The target is 3-hydroxyacyl-[acyl-carrier-protein] dehydratase FabZ from Rhodospirillum rubrum.

Target sequence: MQADPQENQVRTTVDIARIIDMIPHRYPFLMVDKLIDMVRGESAIGIKNVTINEPFFQGHFPNRPVMPGVLIVEAMAQTAAVLVVETLGVRAEGKIVYFMIVENARFRKPVIPGDQLRLHVAKERHRGNVWKFRGVAKVDEVVVAEATFAAMIMDEEPQP

Starting minibinder sequence: NDADYEYEIQVKVEIPLGNAVAKTLFQELLDLTFVYDKGGISKKTYEKGKKILVKMIKEETEKYKKELKKKLQ

Predicted complex (target, then binder):
Amino acid sequence: MQADPQENQVRTTVDIARIIDMIPHRYPFLMVDKLIDMVRGESAIGIKNVTINEPFFQGHFPNRPVMPGVLIVEAMAQTAAVLVVETLGVRAEGKIVYFMIVENARFRKPVIPGDQLRLHVAKERHRGNVWKFRGVAKVDEVVVAEATFAAMIMDEEPQP
Amino acid sequence: NDADYEYEIQVKVEIPLGNAVAKTLFQELLDLTFVYDKGGISKKTYEKGKKILVKMIKEETEKYKKELKKKLQ
Repeated sequence: MQADPQENQVRTTVDIARIIDMIPHRYPFLMVDKLIDMVRGESAIGIKNVTINEPFFQGHFPNRPVMPGVLIVEAMAQTAAVLVVETLGVRAEGKIVYFMIVENARFRKPVIPGDQLRLHVAKERHRGNVWKFRGVAKVDEVVVAEATFAAMIMDEEPQP
Repeated sequence: NDADYEYEIQVKVEIPLGNAVAKTLFQELLDLTFVYDKGGISKKTYEKGKKILVKMIKEETEKYKKELKKKLQ
């Protein structure tokens, strides 16, 4: 009769070994070190530790390393992709997230080496294979970037 | 004021997650928007550059979609 509210509020951690099994991104494009506080079908927080050794700091900028905005949004999208795959469970077999559709983005503070990004993503809705999210990136509880975006799920296996 | 870094973009672009070229183009669009917001280029230059970059992103995304369809057949 009634849904088990405990199942909808269970908060889990997804470590890097699981993330590697769930999405295809690899060095140097895999941005997310782990997810925390994941609630299936609803939300998660991705963790990205930003270091001086990131390849994207070459040339951006020589005397002031600043994380490119596109990569902050990419990290949000990778966090969302893990949430999608975990939410779908067995239904995620043979499906991968291929695209992000960015509708807007705001960048409020530079993200620099030494920062730990907390990438809050929350599902707004989905229609078919398109899942829409709100993303908020924080450093020390201060919002540094925001975006509205969608992730698209596509079949990886050939269809007869 | 103290938030001189802050800028915003309103755009609807499709970016393939496996395509570094499309992401580079999007970052160029963000950089152009930042420079315009801070008065570093004219509105005319900004609008021309934005139009070109959005077109290039769309072209790269369509190329990627064609390659993906071939891979999945």

All structures and outcomes are computed rather than measured, with each effect taken from a comparison of predicted interfaces.

## Step 1: Positions 6, 11, 16 and 20

Mutating binder glutamate 6 to aspartate, valine 11 to tyrosine, proline 16 to tyrosine and alanine 20 to methionine gives a design that ranks lower than the start, which remains the parent. The pose shifts, and the salt bridge from position 6 moves from target Arg108 to Arg106. Binder Tyr16 adds packing against target Ile101, but Tyr11 loses the backbone hydrogen bond to target Glu103, and Met20 only grazes target Phe29, where alanine sat snugly. The added bulk may displace the binder, though no single mutation can be blamed.

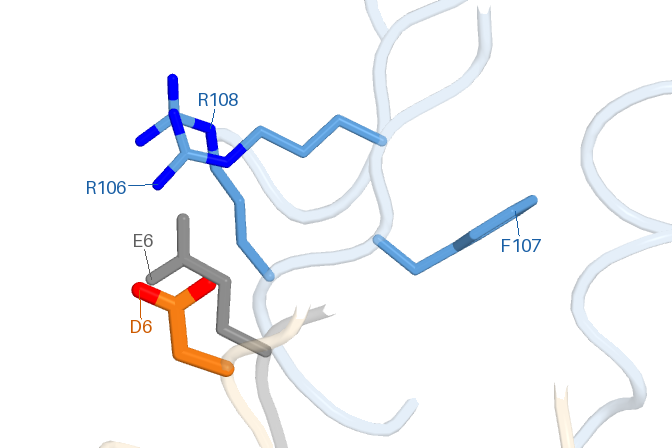
Glutamate 6 (gray) to aspartate (orange), with target Arg106, Phe107 and Arg108 in blue. The close-ups each come from a single predicted structure, whose polar contacts are dashed; a bond that most other predictions lack is treated as absent in the text.

## Step 2: Positions 7, 8, 68 and 72

Tyrosine 7 to valine, glutamate 8 to alanine, leucine 68 to tryptophan and leucine 72 to lysine together rank lower than the parent. In the parent, binder Tyr7, Glu8 and Leu68 meet target Phe107, Arg106 and Tyr98, respectively. The variant cannot be placed reliably on the target, so its contacts offer no explanation.

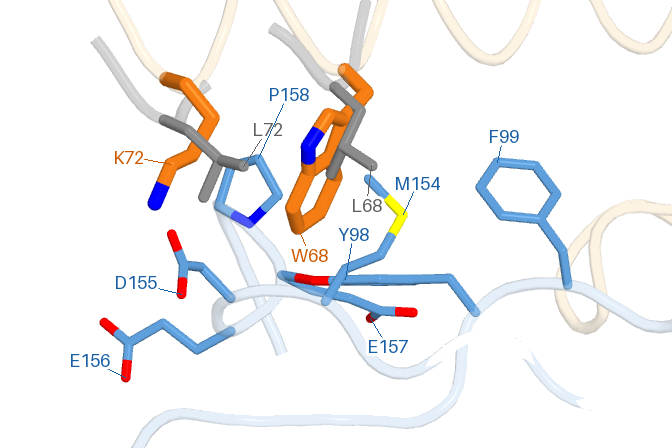
Leucine 68 to tryptophan and leucine 72 to lysine, with target Tyr98, Phe99 and Met154 through Pro158.

## Step 3: Position 14

With glutamate 14 to proline alone, the design ranks lower. Binder Glu14 lies against target Phe99 and Ile101, whereas proline contacts target Met100, and binder Glu6 and Glu8 lose packing farther along the chain. Position 14 belongs to the strand that pairs with the target backbone. Proline, with its constrained ring and missing amide hydrogen, probably distorts that strand.

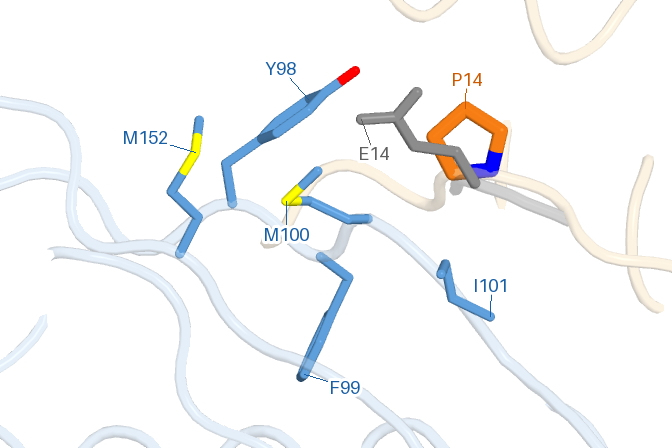
Glutamate 14 to proline, with target Phe99, Met100 and Ile101.

## Step 4: Position 6

Glutamate 6 to aspartate, now on its own, ranks higher and gives the new parent. In the binder's N-terminal loop, Glu6 forms a salt bridge with target Arg108. Asp6 keeps it and also engages target Arg106, which gives up its bridge to binder Glu8. The shorter side chain appears to place its negative charge better between the arginines. The result also suggests that the setback in step 1 involves the accompanying mutations.

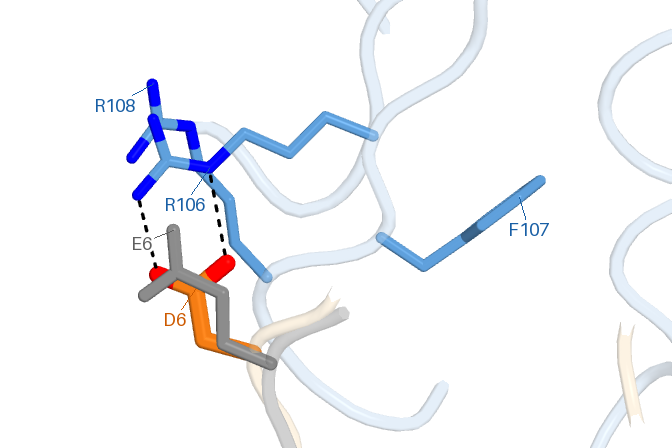
Glutamate 6 to aspartate, with target Arg106, Phe107 and Arg108.

## Step 5: Positions 17, 26, 27 and 30

This step combines leucine 17 to aspartate, phenylalanine 26 to tryptophan, glutamine 27 to valine and leucine 30 to glutamate, and ranks far lower. Binder Asp17 gains a hydrogen bond to target His25, but gives up leucine's packing against target Val97, Phe99 and Met100 and sits near the like charge of target Glu74.

In the binder's first helix, Trp26 reaches additional nonpolar surface. Val27 cannot make glutamine's hydrogen bonds to the backbone of target Gly69 and Val70; binder Glu30 takes them over but leaves target Phe107. Placing acids in largely nonpolar sites is a plausible cost, although the mutations are not separated.

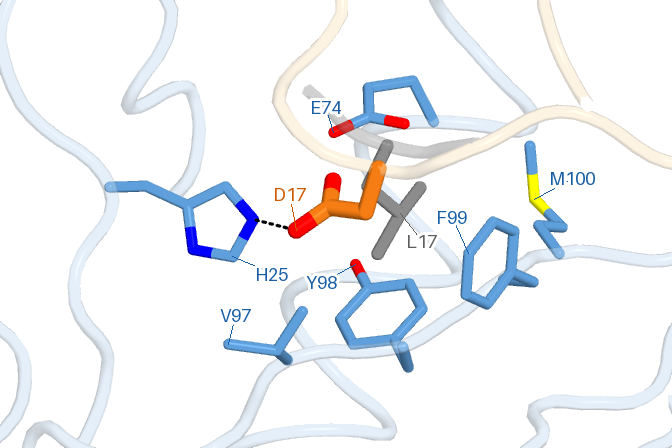
Leucine 17 to aspartate, with target His25, Glu74 and Val97 through Met100.

## Step 6: Position 8

Changing glutamate 8 to tyrosine leaves the rank about the same, and the parent is kept. Binder Glu8 rests against target Arg106, and the aromatic ring extends this contact to target Asn104 and Ala105. This strand position seems tolerant, perhaps because binder Asp6 already supplies the salt bridge to that arginine.

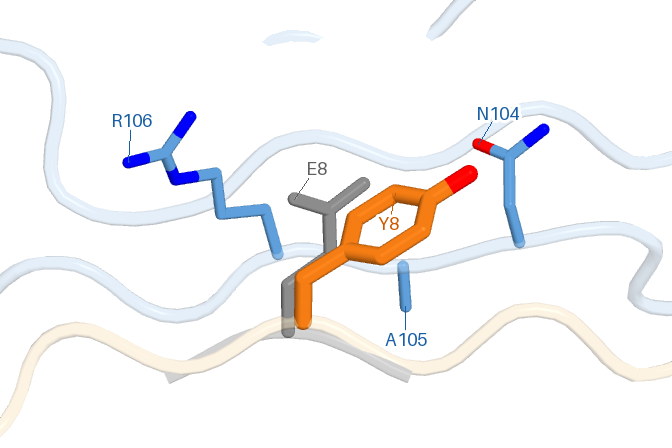
Glutamate 8 to tyrosine, with target Asn104, Ala105 and Arg106.

## Step 7: Positions 12, 13, 14 and 17

A variant carrying lysine 12 to asparagine, valine 13 to tyrosine, glutamate 14 to tyrosine and leucine 17 to phenylalanine ranks far lower. In the parent, these residues follow target Val97 through Val102, with backbone hydrogen bonds from binder Val13 and Leu17. Aromatic rings might crowd this close pairing, but the prediction yields no dependable arrangement in which to check that idea.

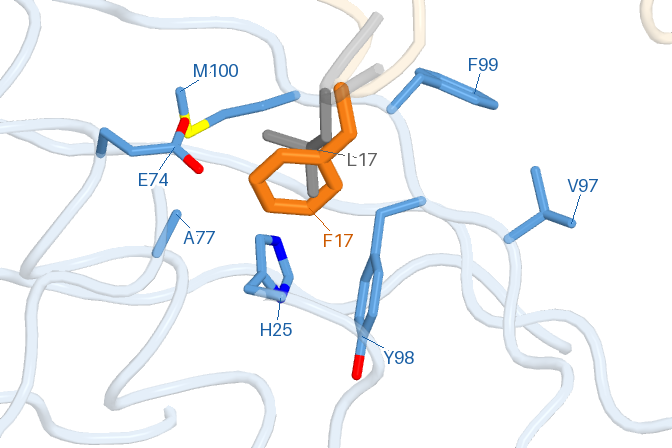
Leucine 17 to phenylalanine, with target His25, Glu74, Ala77 and Val97 through Met100.

## Step 8: Positions 5, 15, 26 and 72

The mutations are tyrosine 5 to serine, isoleucine 15 to phenylalanine, phenylalanine 26 to valine and leucine 72 to tyrosine, and the design ranks lower. Binder Ser5 loses the ring's packing along target Phe107 through Pro110. Binder Phe15 pairs with target Val102 instead of Met100, while binder Val26 no longer reaches that valine, and Tyr72 picks up target Met154. The pose shifts, and binder Tyr7 loses its backbone bond to target Phe107, suggesting that the strand slips into a less favorable register.

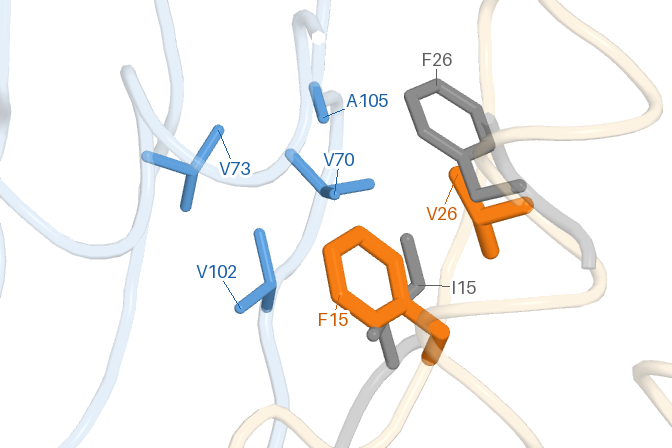
Isoleucine 15 to phenylalanine and phenylalanine 26 to valine, with the old binder laid onto the new pose beside target Val70, Val73, Val102 and Ala105.

## Step 9: Positions 13 and 34

Valine 13 to isoleucine, paired with phenylalanine 34 to alanine, ranks lower. Binder position 13 keeps its backbone hydrogen bond to target Val102, and position 34, in the first helix, has no persistent target contact in either form. Contacts near the binder's N-terminus rearrange, but those at the mutated sites do not explain the result. Altered packing within the binder is one possibility.

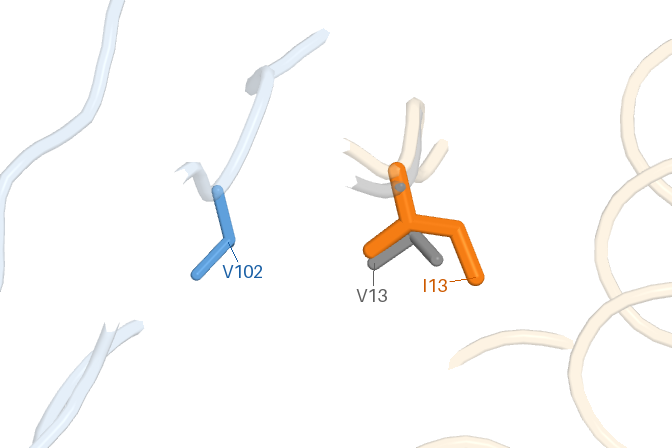
Valine 13 to isoleucine, with target Val102.

## Step 10: Positions 23 and 68

With lysine 23 to leucine and leucine 68 to isoleucine, the design ranks far higher and becomes the parent. Binder Leu23, in the first helix, forfeits lysine's salt bridge to target Glu74, but still lies against target Val70 and Glu74 and adds Phe29. Target Glu74 now contacts binder Leu17 and forms a hydrogen bond with the backbone of binder Gly18.

Nonpolar packing and a closer loop may be worth more here than the charge pair. Binder position 68 makes no lasting target contact on either side of this comparison, so Leu23 is the likelier cause, though it is not tested alone.

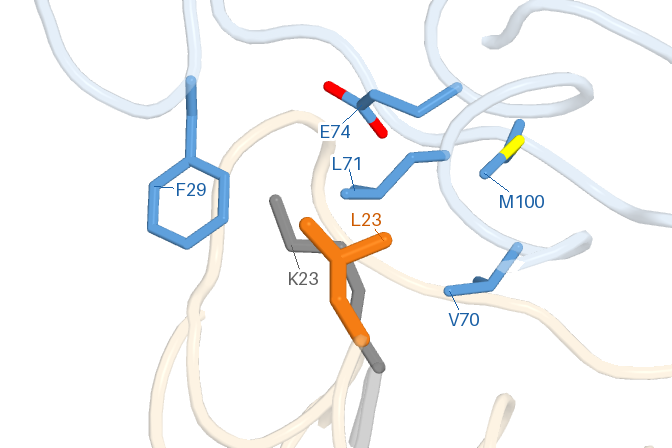
Lysine 23 to leucine, with target Phe29, Val70, Leu71, Glu74 and Met100.

## Step 11: Positions 3, 9, 15 and 71

Alanine 3 to serine, isoleucine 9 to valine, isoleucine 15 to methionine and lysine 71 to glutamate together rank slightly higher, and all are carried forward. On the binder strand, Val9 and Met15 preserve the packing and backbone bonds with target Ala105 and Met100, respectively. Binder positions 3 and 71 do not consistently touch the target, and Glu14 loses contact with target Phe99. Nothing in these contacts accounts for the small gain.

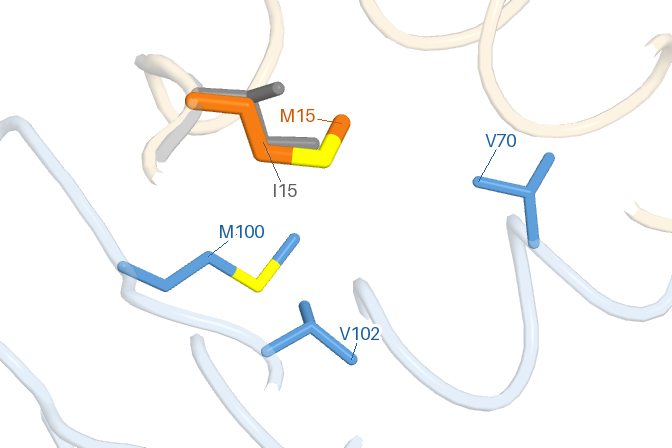
Isoleucine 15 to methionine, with target Val70, Met100 and Val102.

## Step 12: Position 10

Glutamine 10 to asparagine ranks about level with the parent and is not retained. Binder Gln10 only brushes target Glu103 and Asn104. Binder Asn10 forms a hydrogen bond to the latter, as do its neighbors Glu8 and Val9. Such polar contacts may bring little net benefit because they replace bonds to water.

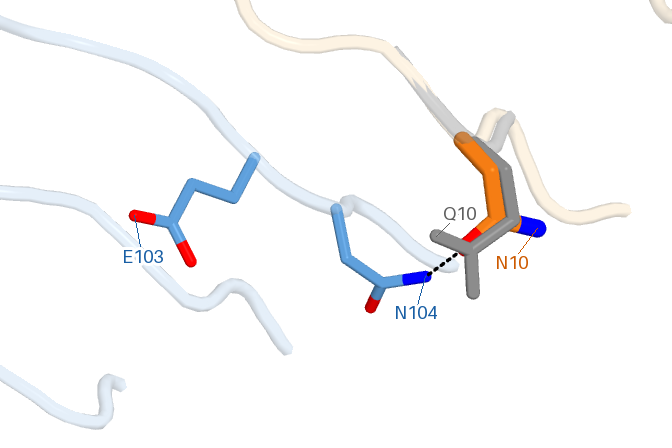
Glutamine 10 to asparagine, with target Glu103 and Asn104.

## Step 13: Positions 6 and 27

When aspartate 6 to tryptophan is combined with glutamine 27 to lysine, the variant ranks far lower. Binder Trp6 loses the salt bridges to target Arg106 and Arg108 and takes over the surface of target Phe107, Lys109 and Pro110 from binder Tyr5. Binder Lys27 reaches target His60 but lacks the hydrogen bonds to the backbone of target Gly69 and Val70. Both mutations remove well-matched polar interactions, and either could contribute.

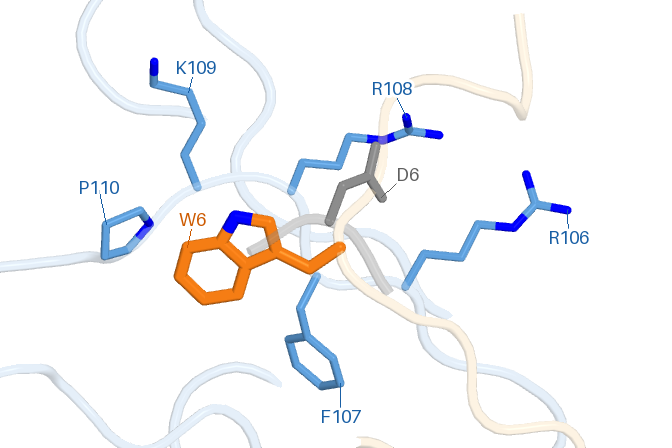
Aspartate 6 to tryptophan, with target Arg106 through Pro110.

## Step 14: Positions 8, 11, 14 and 54

Glutamate 8 to lysine, valine 11 to isoleucine, glutamate 14 to proline and valine 54 to glutamate produce a design that ranks far lower. No trustworthy placement emerges, so the causes are uncertain. Proline replaces a residue that contacts target Ile101 and Met152, and is already unfavorable alone in step 3. Binder Lys8 could also be repelled by target Arg106, against which the glutamate rests.

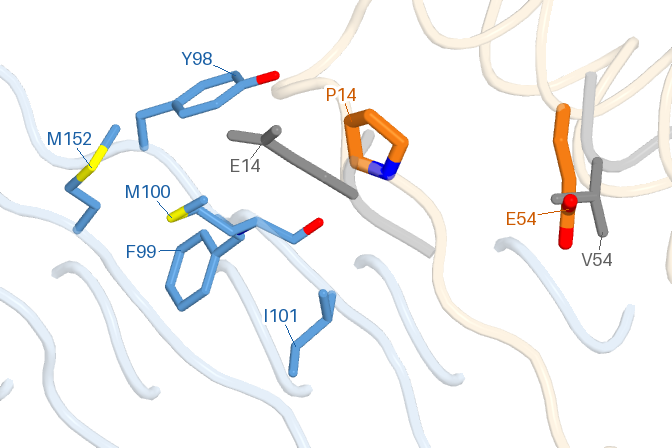
Glutamate 14 to proline and valine 54 to glutamate, with target Tyr98 through Ile101 and Met152.

## The best design

The design from step 11 is the best overall, ranking far higher than the start with a confidently predicted interface. It carries Asp6 from step 4, Leu23 and Ile68 from step 10, and Ser3, Val9, Met15 and Glu71 from step 11.

Final sequence: NDSDYDYEVQVKVEMPLGNAVALTLFQELLDLTFVYDKGGISKKTYEKGKKILVKMIKEETEKYKKEIKKELQ

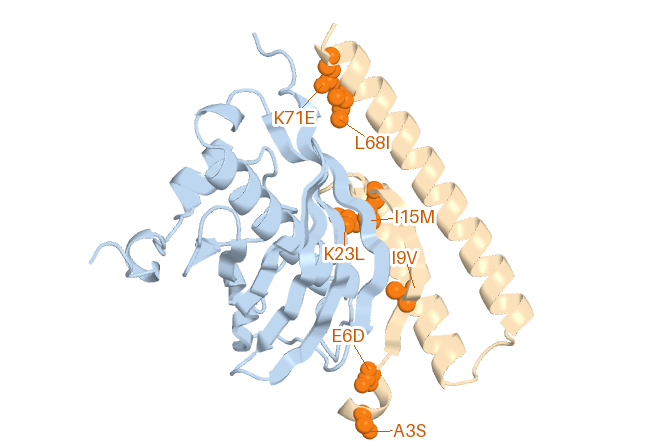
The final complex, with the target in pale blue, the binder in pale orange and side chains that differ from the start as orange spheres.

## What the predictions favor

The predictions favor a binder that pairs along the target's strand, with backbone hydrogen bonds from binder positions 7, 9, 11, 13, 15 and 17 to target Phe107, Ala105, Glu103, Val102, Met100 and Tyr98, respectively. The best design has tyrosine at 7 and moderately sized nonpolar side chains at the others. Just before this strand, aspartate at 6 suits target Arg106 and Arg108, while binder Tyr5 covers target Phe107, Lys109 and Pro110. Binder positions 8 and 10 tolerate the single mutations tried.

On the binder's first helix, the favored pattern is nonpolar Ala20, Leu23, Phe26 and Leu30 over target Phe29, Val70, Val102 and Phe107, with binder Gln27 bonding to the target backbone at Gly69 and Val70. From the second helix, binder Thr61, Tyr64 and Lys65 rest on target Phe99, and binder Ile68 meets target Tyr98 and Met154 in the final model.

Proline at binder position 14 is the clearest thing to avoid. Evidence from combined mutations also argues against aromatic bulk at 11, 13, 15 and 17, acids at 17 and 30, smaller residues in place of the rings at 5, 7, 26 and 34, and loss of the polar interactions at 6 and 27. Extra contacts alone do not ensure stronger predicted binding.